An antibody Fv against a DUF3237 domain-containing protein

A lone tryptophan sat in a strand of the target, a DUF3237 domain-containing protein, and formed a nonpolar patch with nearby phenylalanine, isoleucine and proline side chains. Variants of an antibody Fv directed at this site were ranked, each against the current lead. Every structure, and every gain, loss or tie, was estimated by computation rather than measured.

Target sequence: MAFQLELRPTPPLQLTPECLVHTGIARLFVTGMLVQGSGAPPEQFGFFIPTATPLPVTATEPQLLAEAHLMTGIATSTSGNFPFGVEHVQAAYLPDPRGGTDRWLYLSGAAHVGREIRLGYRVTVVSM

Starting Fv: VH: EVQLVQSGAEVKKPGESLKISCKGSGYDITYSEIAWVRQMPGKGLEWMGMIFAHFNDIRYSPSFQGQVTISADKSITTAYLQWSSLKASDTAMYYCARNVWVFIFWDSYWGQGTLVTVSS VL: DIVMTQTPLSSPVTLGQPASISCRSSQSLTYGFWPAFLSWLQQRPGQPPRLLIYKASTRASGVPDRFSGSGAGTDFTLKISRVEAEDVGVYYCMQDYWEPETFGGGTKVEIK

The two are predicted to dock like this:
């Protein structure tokens, strides 16, 4: 999915020595043709979490919990026949697209939305 | 430095098929948009379409829909532009461009181009 | 399709003097509080295009500060404060507000 991106991360919350929570707002602008209505496929999205530190290729992956919600109050259509919302989200450590062997925390998912996707995100990282 | 390496120049006849490639040097391009752009001799730039291999998202300009095929091979991190039957009007320079958001920065890098010459 | 119109077609300039390139889109490239969906590319002779400016006014990495972009809505400007010999080439504006992405016709900057 083609999109433009604006991230507004907040400082991560260290809940315990093993548990770090990344939060923020992601705004995505869908640049492709938007199809809405019953049965339309959701818009796919993904972005790297800028507050995360890299994970070396040899490191054990931590446990991850990904959450996201729409921040937009009303994204309505004159037709009441299409879903709005986040269908699913997941997080993983993915290769740096600039190269190298470190992996970076990536949040991805799908949502039924209009031209703009505004998400509150929360990615919990549990290291043991 | 990140670079895109395209396949070499091609001289073809009308009606022949052709598949040209775009490969990231030392980097995995499947986590980025790869756009294809045509530049006809002495002319400007034309967006042909794009692929984001991670999402299996392929988009075409209406002017090129049905005229070319854009694809990728994730196992060798290579994007492709393909014609089933070339025309003389396909003579042009073809660029691939990698576009990706790296955190809050837009990274855009272009391949060196592949010159395709189609003449009888 | 969004039509991008550039002026001038050719801009001969004396070394060290400013150059200014205009780009006009057939539709607004501004949506809400988003920066405009407008980029500037440079194509030096015999080379592929290179990103100079994105979001109308943000310089890409490694681009000298003599390049600046401005504008909103449908009217955009690229300025080169002091043209150097290496700035010779063709400059394109491009929109990525709506598919298909489209380019201006180009402005050739050359030393007179």
């Amino acid at each position: 999915m083609a999109f433009q991106l604006e991230l507004r991360p907040t400082p991560p919350l260290q809940l315990t020595p093993e548990c770090l929570v990344h939060t923020g707002i992601a705004r995505l602008f869908v640049t492709g043709m938007l199809v809405q209505g019953s049965g339309a496929p959701p818009e796919q999205f993904g972005f790297f979490i800028p507050t995360a530190t890299p994970l070396p290729v040899t490191a054990t992956e931590p446990q991850l919990l990904a959450e996201a919600h729409l921040m937009t109050g009303i994204a309505t259509s004159t037709s009441g026949n299409f879903p709005f919302g986040v269908e699913h989200v997941q997080a993983a450590y993915l290769p740096d697209p600039r190269g190298g062997t470190d992996r970076w925390l990536y949040l991805s998912g799908a949502a039924h939305v209009g031209r703009e996707i505004r998400l509150g995100y929360r990615v919990t990282v549990v290291s043991m | 430095e990140v670079q895109l390496v395209q396949s070499g120049a091609e001289v073809k006849k009308p009606g022949e098929s052709l598949k040209i490639s775009c490969k990231g040097s030392g980097y995995d391009i499947t986590y980025s948009e790869i756009a294809w752009v045509r530049q006809m001799p002495g002319k400007g730039l034309e967006w042909m379409g794009m692929i984001f291999a991670h999402f299996n998202d392929i988009r075409y300009s209406p002017s090129f829909q049905g005229q070319v095929t854009i694809s990728a091979d994730k196992s060798i991190t290579t994007a492709y532009l393909q014609w089933s039957s070339l025309k003389a009007s396909d003579t042009a320079m073809y660029y691939c461009a990698r576009n990706v958001w790296v955190f809050i920065f837009w990274d855009s890098y272009w391949g060196q181009g592949t010159l395709v010459t189609v003449s009888s | 399709d969004i039509v991008m119109t550039q002026t001038p077609l050719s801009s001969p300039v004396t070394l060290g003097q400013p150059a200014s390139i205009s780009c006009r889109s057939s539709q607004s490239l501004t949506y809400g509080f988003w920066p405009a969906f407008l980029s500037w590319l440079q194509q030096r002779p015999g080379q592929p295009p290179r990103l100079l400016i994105y979001k109308a006014s943000t310089r890409a990495s490694g681009v000298p500060d003599r390049f600046s972009g401005s504008g909103a809505g449908t009217d955009f400007t690229l300025k080169i404060s002091r043209v150097e010999a290496e700035d010779v080439g063709v400059y394109y504006c491009m929109q990525d507000y709506w598919e298909p992405e489209t380019f201006g016709g180009g402005t050739k900057v050359e030393i007179k």

Numbering ran sequentially along each chain, and binder residues are marked heavy or light.

The first variant, light K55V with light E99N, was predicted to leave the Fv less able to bind. Light Lys55 in CDR-L2 had only grazed target Leu5, while light Glu99 in CDR-L3 had rested on target Gly32, in a loop. The variant could not be placed reliably, so its contacts were unknown and neither change could be singled out.

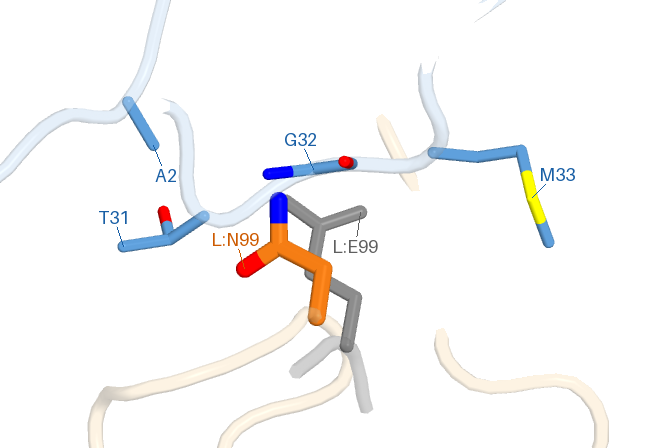
Light E99N is overlaid on the earlier pose near target Thr31, Gly32 and Met33, with the old side chain gray, the new one orange and target residues blue. Here and below, any dashes link polar atoms that lie close in one sampled model; the text counts only contacts that most of the models share.

For predicted binding, heavy Y31F with light E99I was harmful. Heavy Tyr31 in CDR-H1 had lain against target Leu94. Phenylalanine kept its ring without the hydroxyl, and isoleucine put a branched hydrocarbon in place of the acid beside target Gly32. Either loss of polarity might have mattered, but no dependable structure emerged.

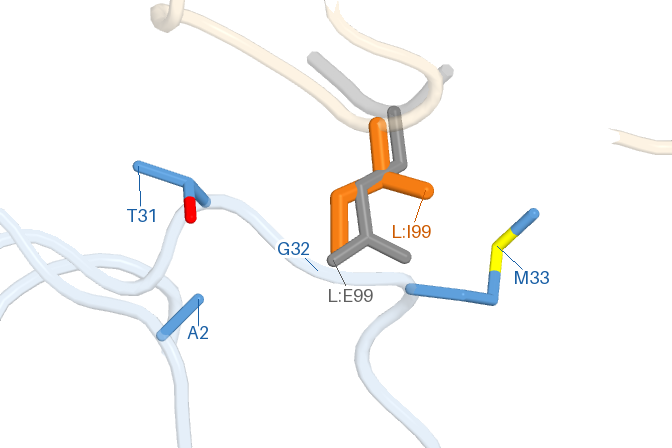
Light E99I is overlaid on the earlier pose beside target Ala2, Thr31, Gly32 and Met33.

When heavy Y31W and light Y97V were made, the Fv was expected to bind worse. Light Tyr97 in CDR-L3 had leaned on target Phe29 and hydrogen-bonded through its backbone to target Arg115. Valine may have been too short to replace that ring, or tryptophan too bulky beside target Leu94. The uncertain model left both readings open.

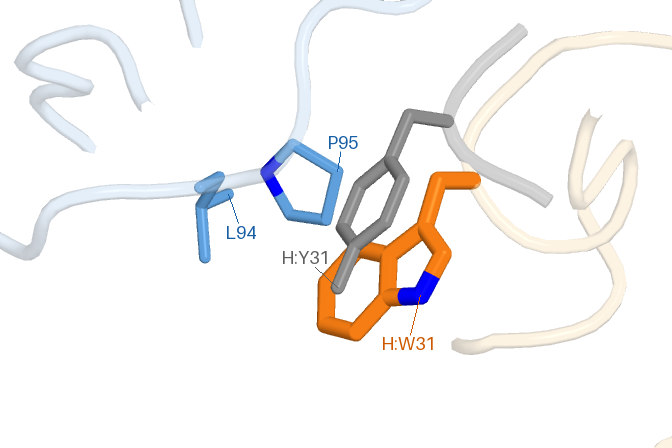
Heavy Y31W is overlaid on the earlier pose next to target Leu94 and Pro95.

The heavy F103S and light K55H changes seemed to hurt modelled binding. Heavy Phe103 in CDR-H3 had occupied the nonpolar patch of target Phe48, Ile49, Pro50 and Trp104, which a small polar serine would probably leave uncovered. That looked costlier than altering the glancing contact of light Lys55 with target Leu5, although the changes came together and gave no trustworthy pose.

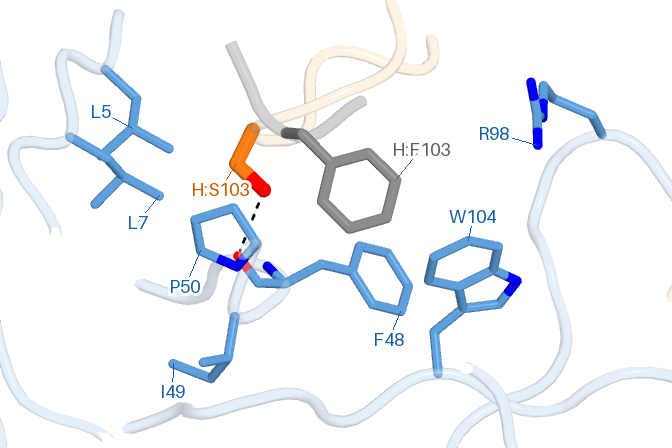
Heavy F103S is shown among target Phe48, Ile49, Pro50 and Trp104.

The variant with heavy F103I and light E99Y was predicted to be a poorer binder, so the starting Fv remained the current lead. Isoleucine was still nonpolar but lacked the flat ring that had met target Phe48 and Trp104, while tyrosine replaced the acid near target Gly32 with a bulky neutral group. Shape may have counted at either site, but the new contacts could not be established.

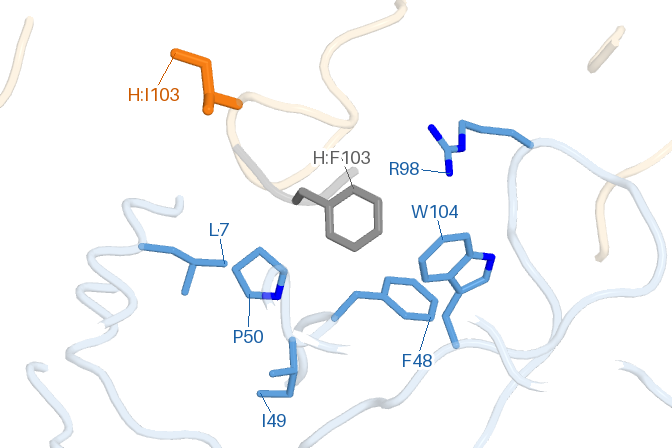
Heavy F103I is overlaid on the earlier pose among target Phe48, Ile49, Pro50 and Trp104.

For computed binding, light F33D was beneficial. In CDR-L1, light Phe33 had scarcely reached target Arg27, a strand residue, whereas aspartate formed a salt bridge with it. An underused hydrophobic ring thus gave way to a charge complementary to its neighbour, the likely reason for the gain. This single change was carried forward in the current lead.

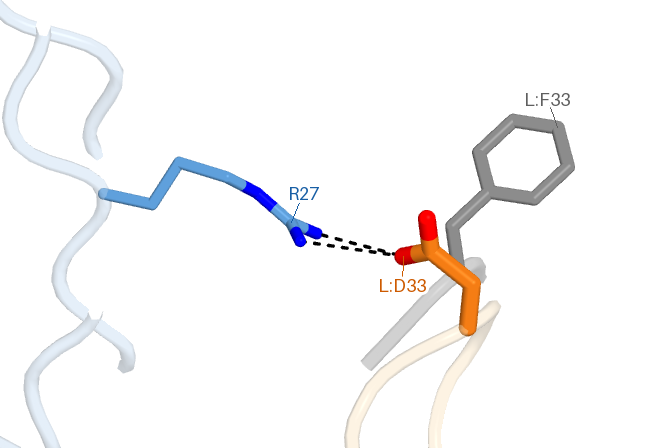
Light F33D is shown with target Arg27.

With heavy F55N and heavy F103Y added, the Fv was expected to bind worse than the current lead. Heavy Phe55 in CDR-H2 had covered target Gln44, Phe45 and Ser108, a strand surface that asparagine would cover less fully. At heavy position 103, tyrosine may have pushed a hydroxyl into the nonpolar patch. No reliable complex was available to separate these explanations.

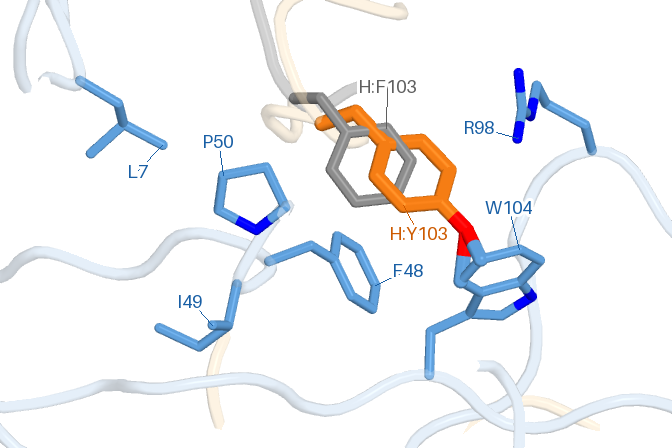
Heavy F103Y is shown with target Phe48, Ile49, Pro50 and Trp104.

The heavy R98K and light E101D changes seemed to do little to predicted binding and were not kept. At the base of CDR-H3, lysine preserved the arginine's hydrogen bond to the backbone of target Pro97 and also nestled against that residue. Neither acid at light position 101 held a steady target contact. Elsewhere, heavy Trp101 lost its packing against target Gln4.

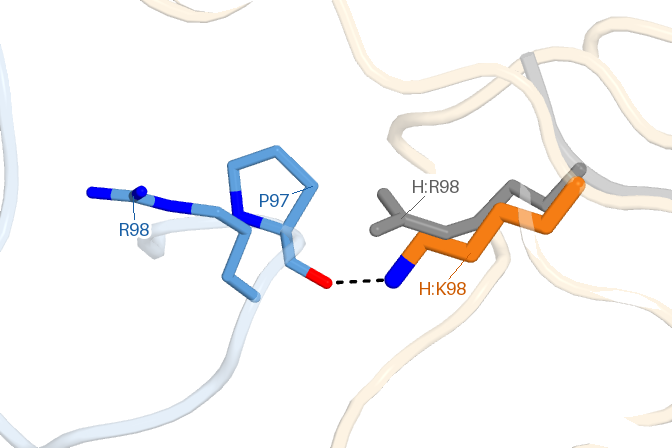
Heavy R98K is shown beside target Pro97 and Arg98.

The heavy D57P variant was predicted to bind about as well as the current lead, which stayed in place. Heavy Asp57 in CDR-H2 had bonded to the backbone of target Met1 in the starting Fv, but it had no lasting contact in the current lead, and proline made none either. A backbone hydrogen bond between light Glu99 and target Thr31 disappeared without evident cost.

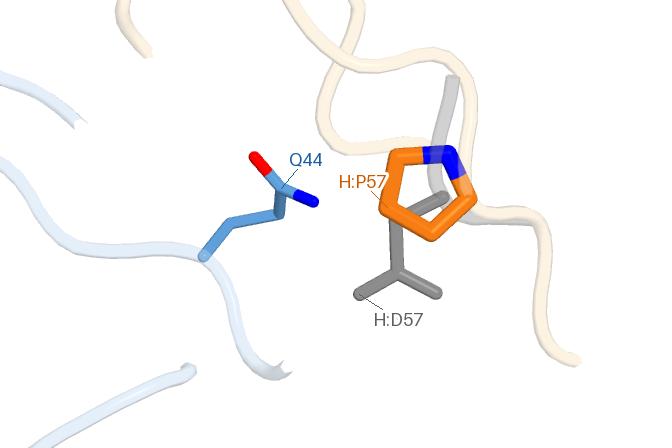
Heavy D57P is shown near target Gln44, with the old binder overlaid on the new pose.

For modelled binding, heavy F105E with light W98D was beneficial. Heavy Phe105 in CDR-H3 had lacked a steady partner, and glutamate formed a salt bridge with target Arg98. Light Trp98 in CDR-L3 had lain against target Arg115, and aspartate paired with that arginine's charge instead. Heavy Val102 also gained contact with target Pro97. Matching two loop arginines with acids plausibly explained the gain, though neither change was tested alone. Both entered the current lead.

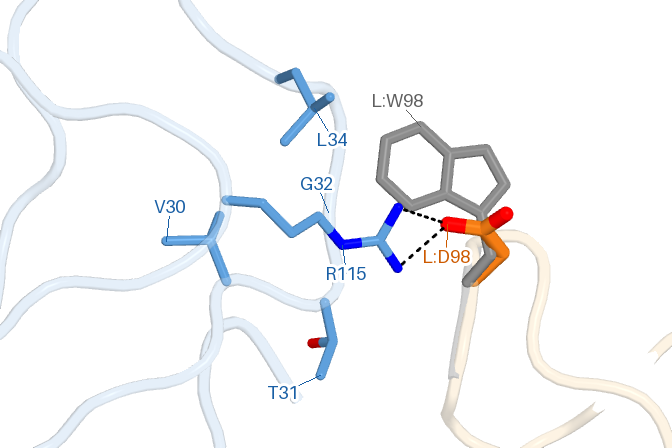
Light W98D is shown with target Thr31, Gly32 and Arg115.

When light E99D was made, the Fv was expected to bind about equally well. The shorter acid still rested on target Gly32 but lost the backbone-to-backbone hydrogen bond with target Thr31, which again appeared dispensable. The current lead kept its glutamate.

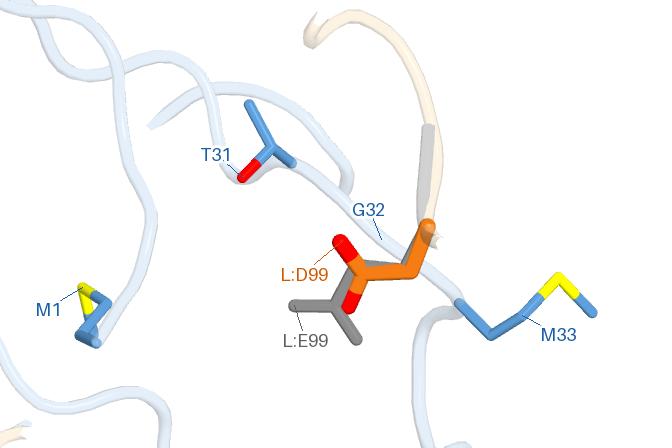
Light E99D is shown beside target Met1, Thr31, Gly32 and Met33.

The heavy R98Q and light D98E changes seemed to make little difference to computed binding and were set aside. Glutamine maintained the hydrogen bond to the backbone of target Pro97, suggesting that heavy position 98 could manage with an uncharged donor. Light Glu98 lost the salt bridge and merely brushed target Thr31 and Arg115, while heavy Tyr109 gained contact with target Arg98. Either that bridge contributed little or its loss was offset.

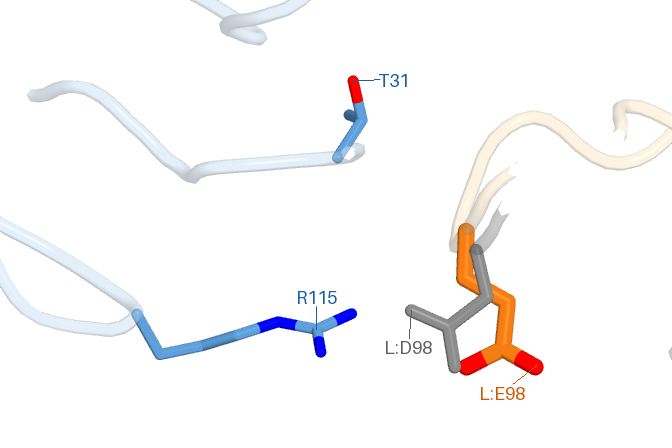
Light D98E is shown with target Thr31 and Arg115.

The light F37S variant was predicted to leave the Fv about as able to bind, and it was not adopted. Light Phe37 in CDR-L1 had pressed against target Gln4 and Phe29. Serine instead hydrogen-bonded to that glutamine, as did the backbone of light Pro35, while the bonds from light Asp96 to target Gln4 and from light Glu99 to target Thr31 were lost. The exchanges apparently balanced.

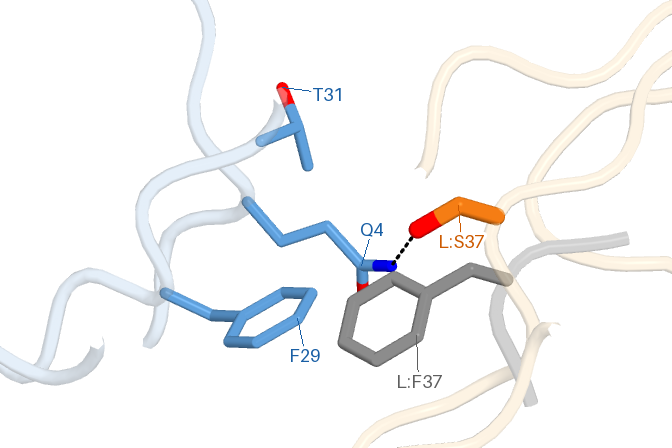
Light F37S is shown with target Gln4, Phe29 and Thr31.

For predicted binding, heavy I104N with heavy W106L was strongly beneficial. In CDR-H3, heavy Ile104 had made no consistent contact, but asparagine settled against target Glu6 and Leu7 and hydrogen-bonded to the backbone of the latter. Heavy Leu106 touched target Met1, as the tryptophan had. Around them, heavy Asn99 gained contact with target Met1, heavy Val102 reached target Trp104, and light Lys55 bonded to the backbone of target Leu5.

An amide suits the exposed backbone of a strand, and the smaller leucine may have let the loop sit closer. The large gain belonged to the pair, and both changes joined the current lead.

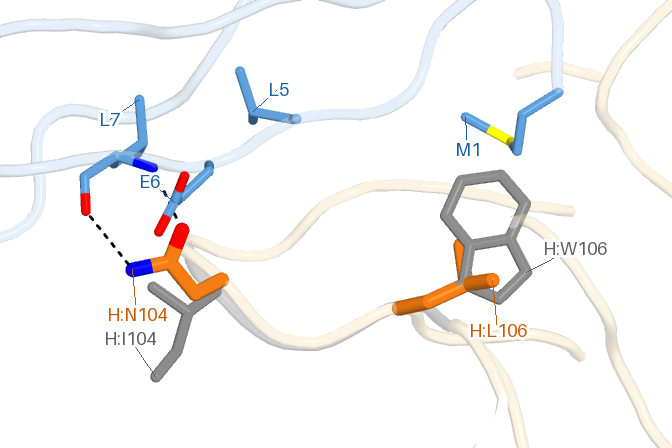
Heavy I104N and heavy W106L are shown along target Met1, Leu5, Glu6 and Leu7.

With heavy F55M and light D98S, the Fv was expected to bind about equally well, and the current lead stood. Methionine retained the packing on target Gln44 and Phe45 and the backbone hydrogen bond to that glutamine, losing only target Ser108. Serine gave up the salt bridge and just skimmed target Thr31 and Arg115. This second tolerated loss hinted that heavy Glu105 mattered more than light Asp98 in their earlier joint gain.

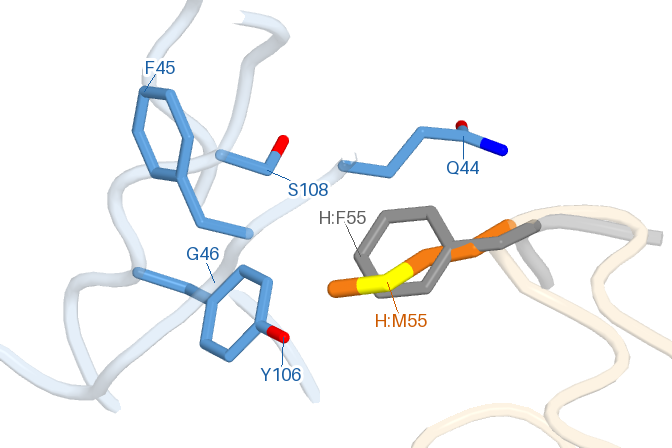
Heavy F55M is shown with target Gln44, Phe45 and Ser108.

The heavy F55Y and heavy V102I changes seemed to do almost nothing to modelled binding and were not retained. Tyrosine stayed against target Gln44 and Phe45 and formed hydrogen bonds to target Tyr106 and the backbone of target Phe45 and Gly46, but lost the bond to target Gln44 and the contact with target Ser108. Isoleucine met target Pro97, Arg98 and Trp104, just as valine had. The new bonds may only have repaid those losses and the cost of stripping water from a hydroxyl.

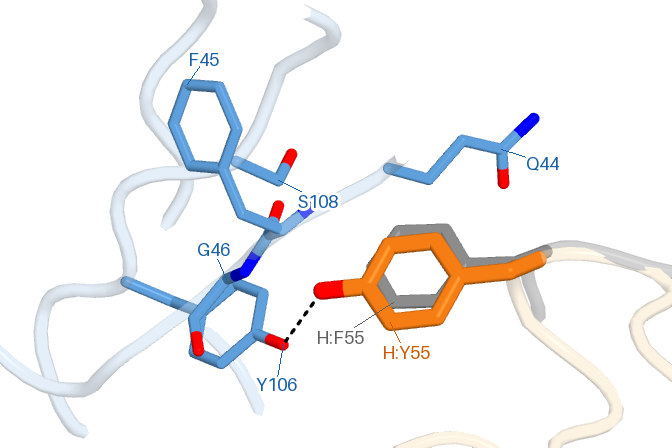
Heavy F55Y is shown with target Gln44, Phe45, Gly46 and Tyr106.

The best design overall carried light F33D and W98D together with heavy I104N, F105E and W106L. It ranked far above the start in predicted binding, and its interface was modelled with confidence.

Final Fv: VH: EVQLVQSGAEVKKPGESLKISCKGSGYDITYSEIAWVRQMPGKGLEWMGMIFAHFNDIRYSPSFQGQVTISADKSITTAYLQWSSLKASDTAMYYCARNVWVFNELDSYWGQGTLVTVSS VL: DIVMTQTPLSSPVTLGQPASISCRSSQSLTYGDWPAFLSWLQQRPGQPPRLLIYKASTRASGVPDRFSGSGAGTDFTLKISRVEAEDVGVYYCMQDYDEPETFGGGTKVEIK

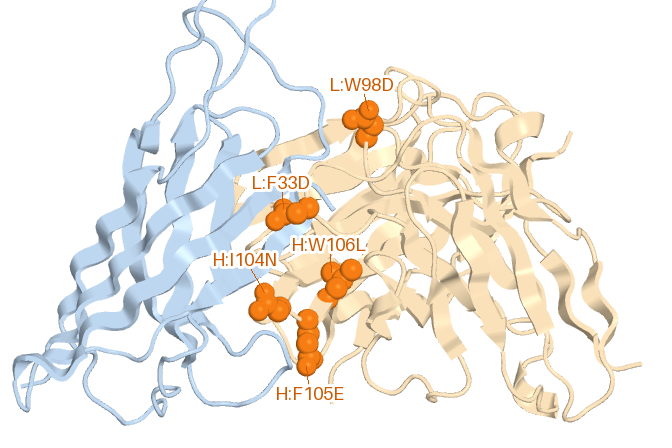
The whole final complex is shown with the target pale blue, the binder pale orange and the side chains that differ from the start as orange spheres.

The predictions favored an aromatic core accompanied by well-placed polar groups. Heavy Phe103 covered the patch around target Trp104, heavy Trp101 lay along the target's first strand, and light Trp34 spanned that strand and target Arg27 to Phe29, although neither binder tryptophan was varied. Acids were favored opposite the target's arginines, most clearly light Asp33 at target Arg27, and jointly heavy Glu105 at target Arg98 with the more replaceable light Asp98 at target Arg115. The largest predicted gain paired an amide at heavy position 104, bonded to the backbone of target Leu7, with a smaller nonpolar side chain at heavy position 106.

Heavy position 55 tolerated large, mostly nonpolar side chains, and heavy position 98 accepted other hydrogen-bond donors, but new hydrogen bonds did not always improve the ranking. The predictions argued against replacing heavy Phe103 and, more tentatively, against replacing heavy Tyr31 or light Tyr97, putting asparagine at heavy position 55, or removing the charge of light Lys55 or light Glu99. Each of those cautions rested on paired changes whose structures remained uncertain.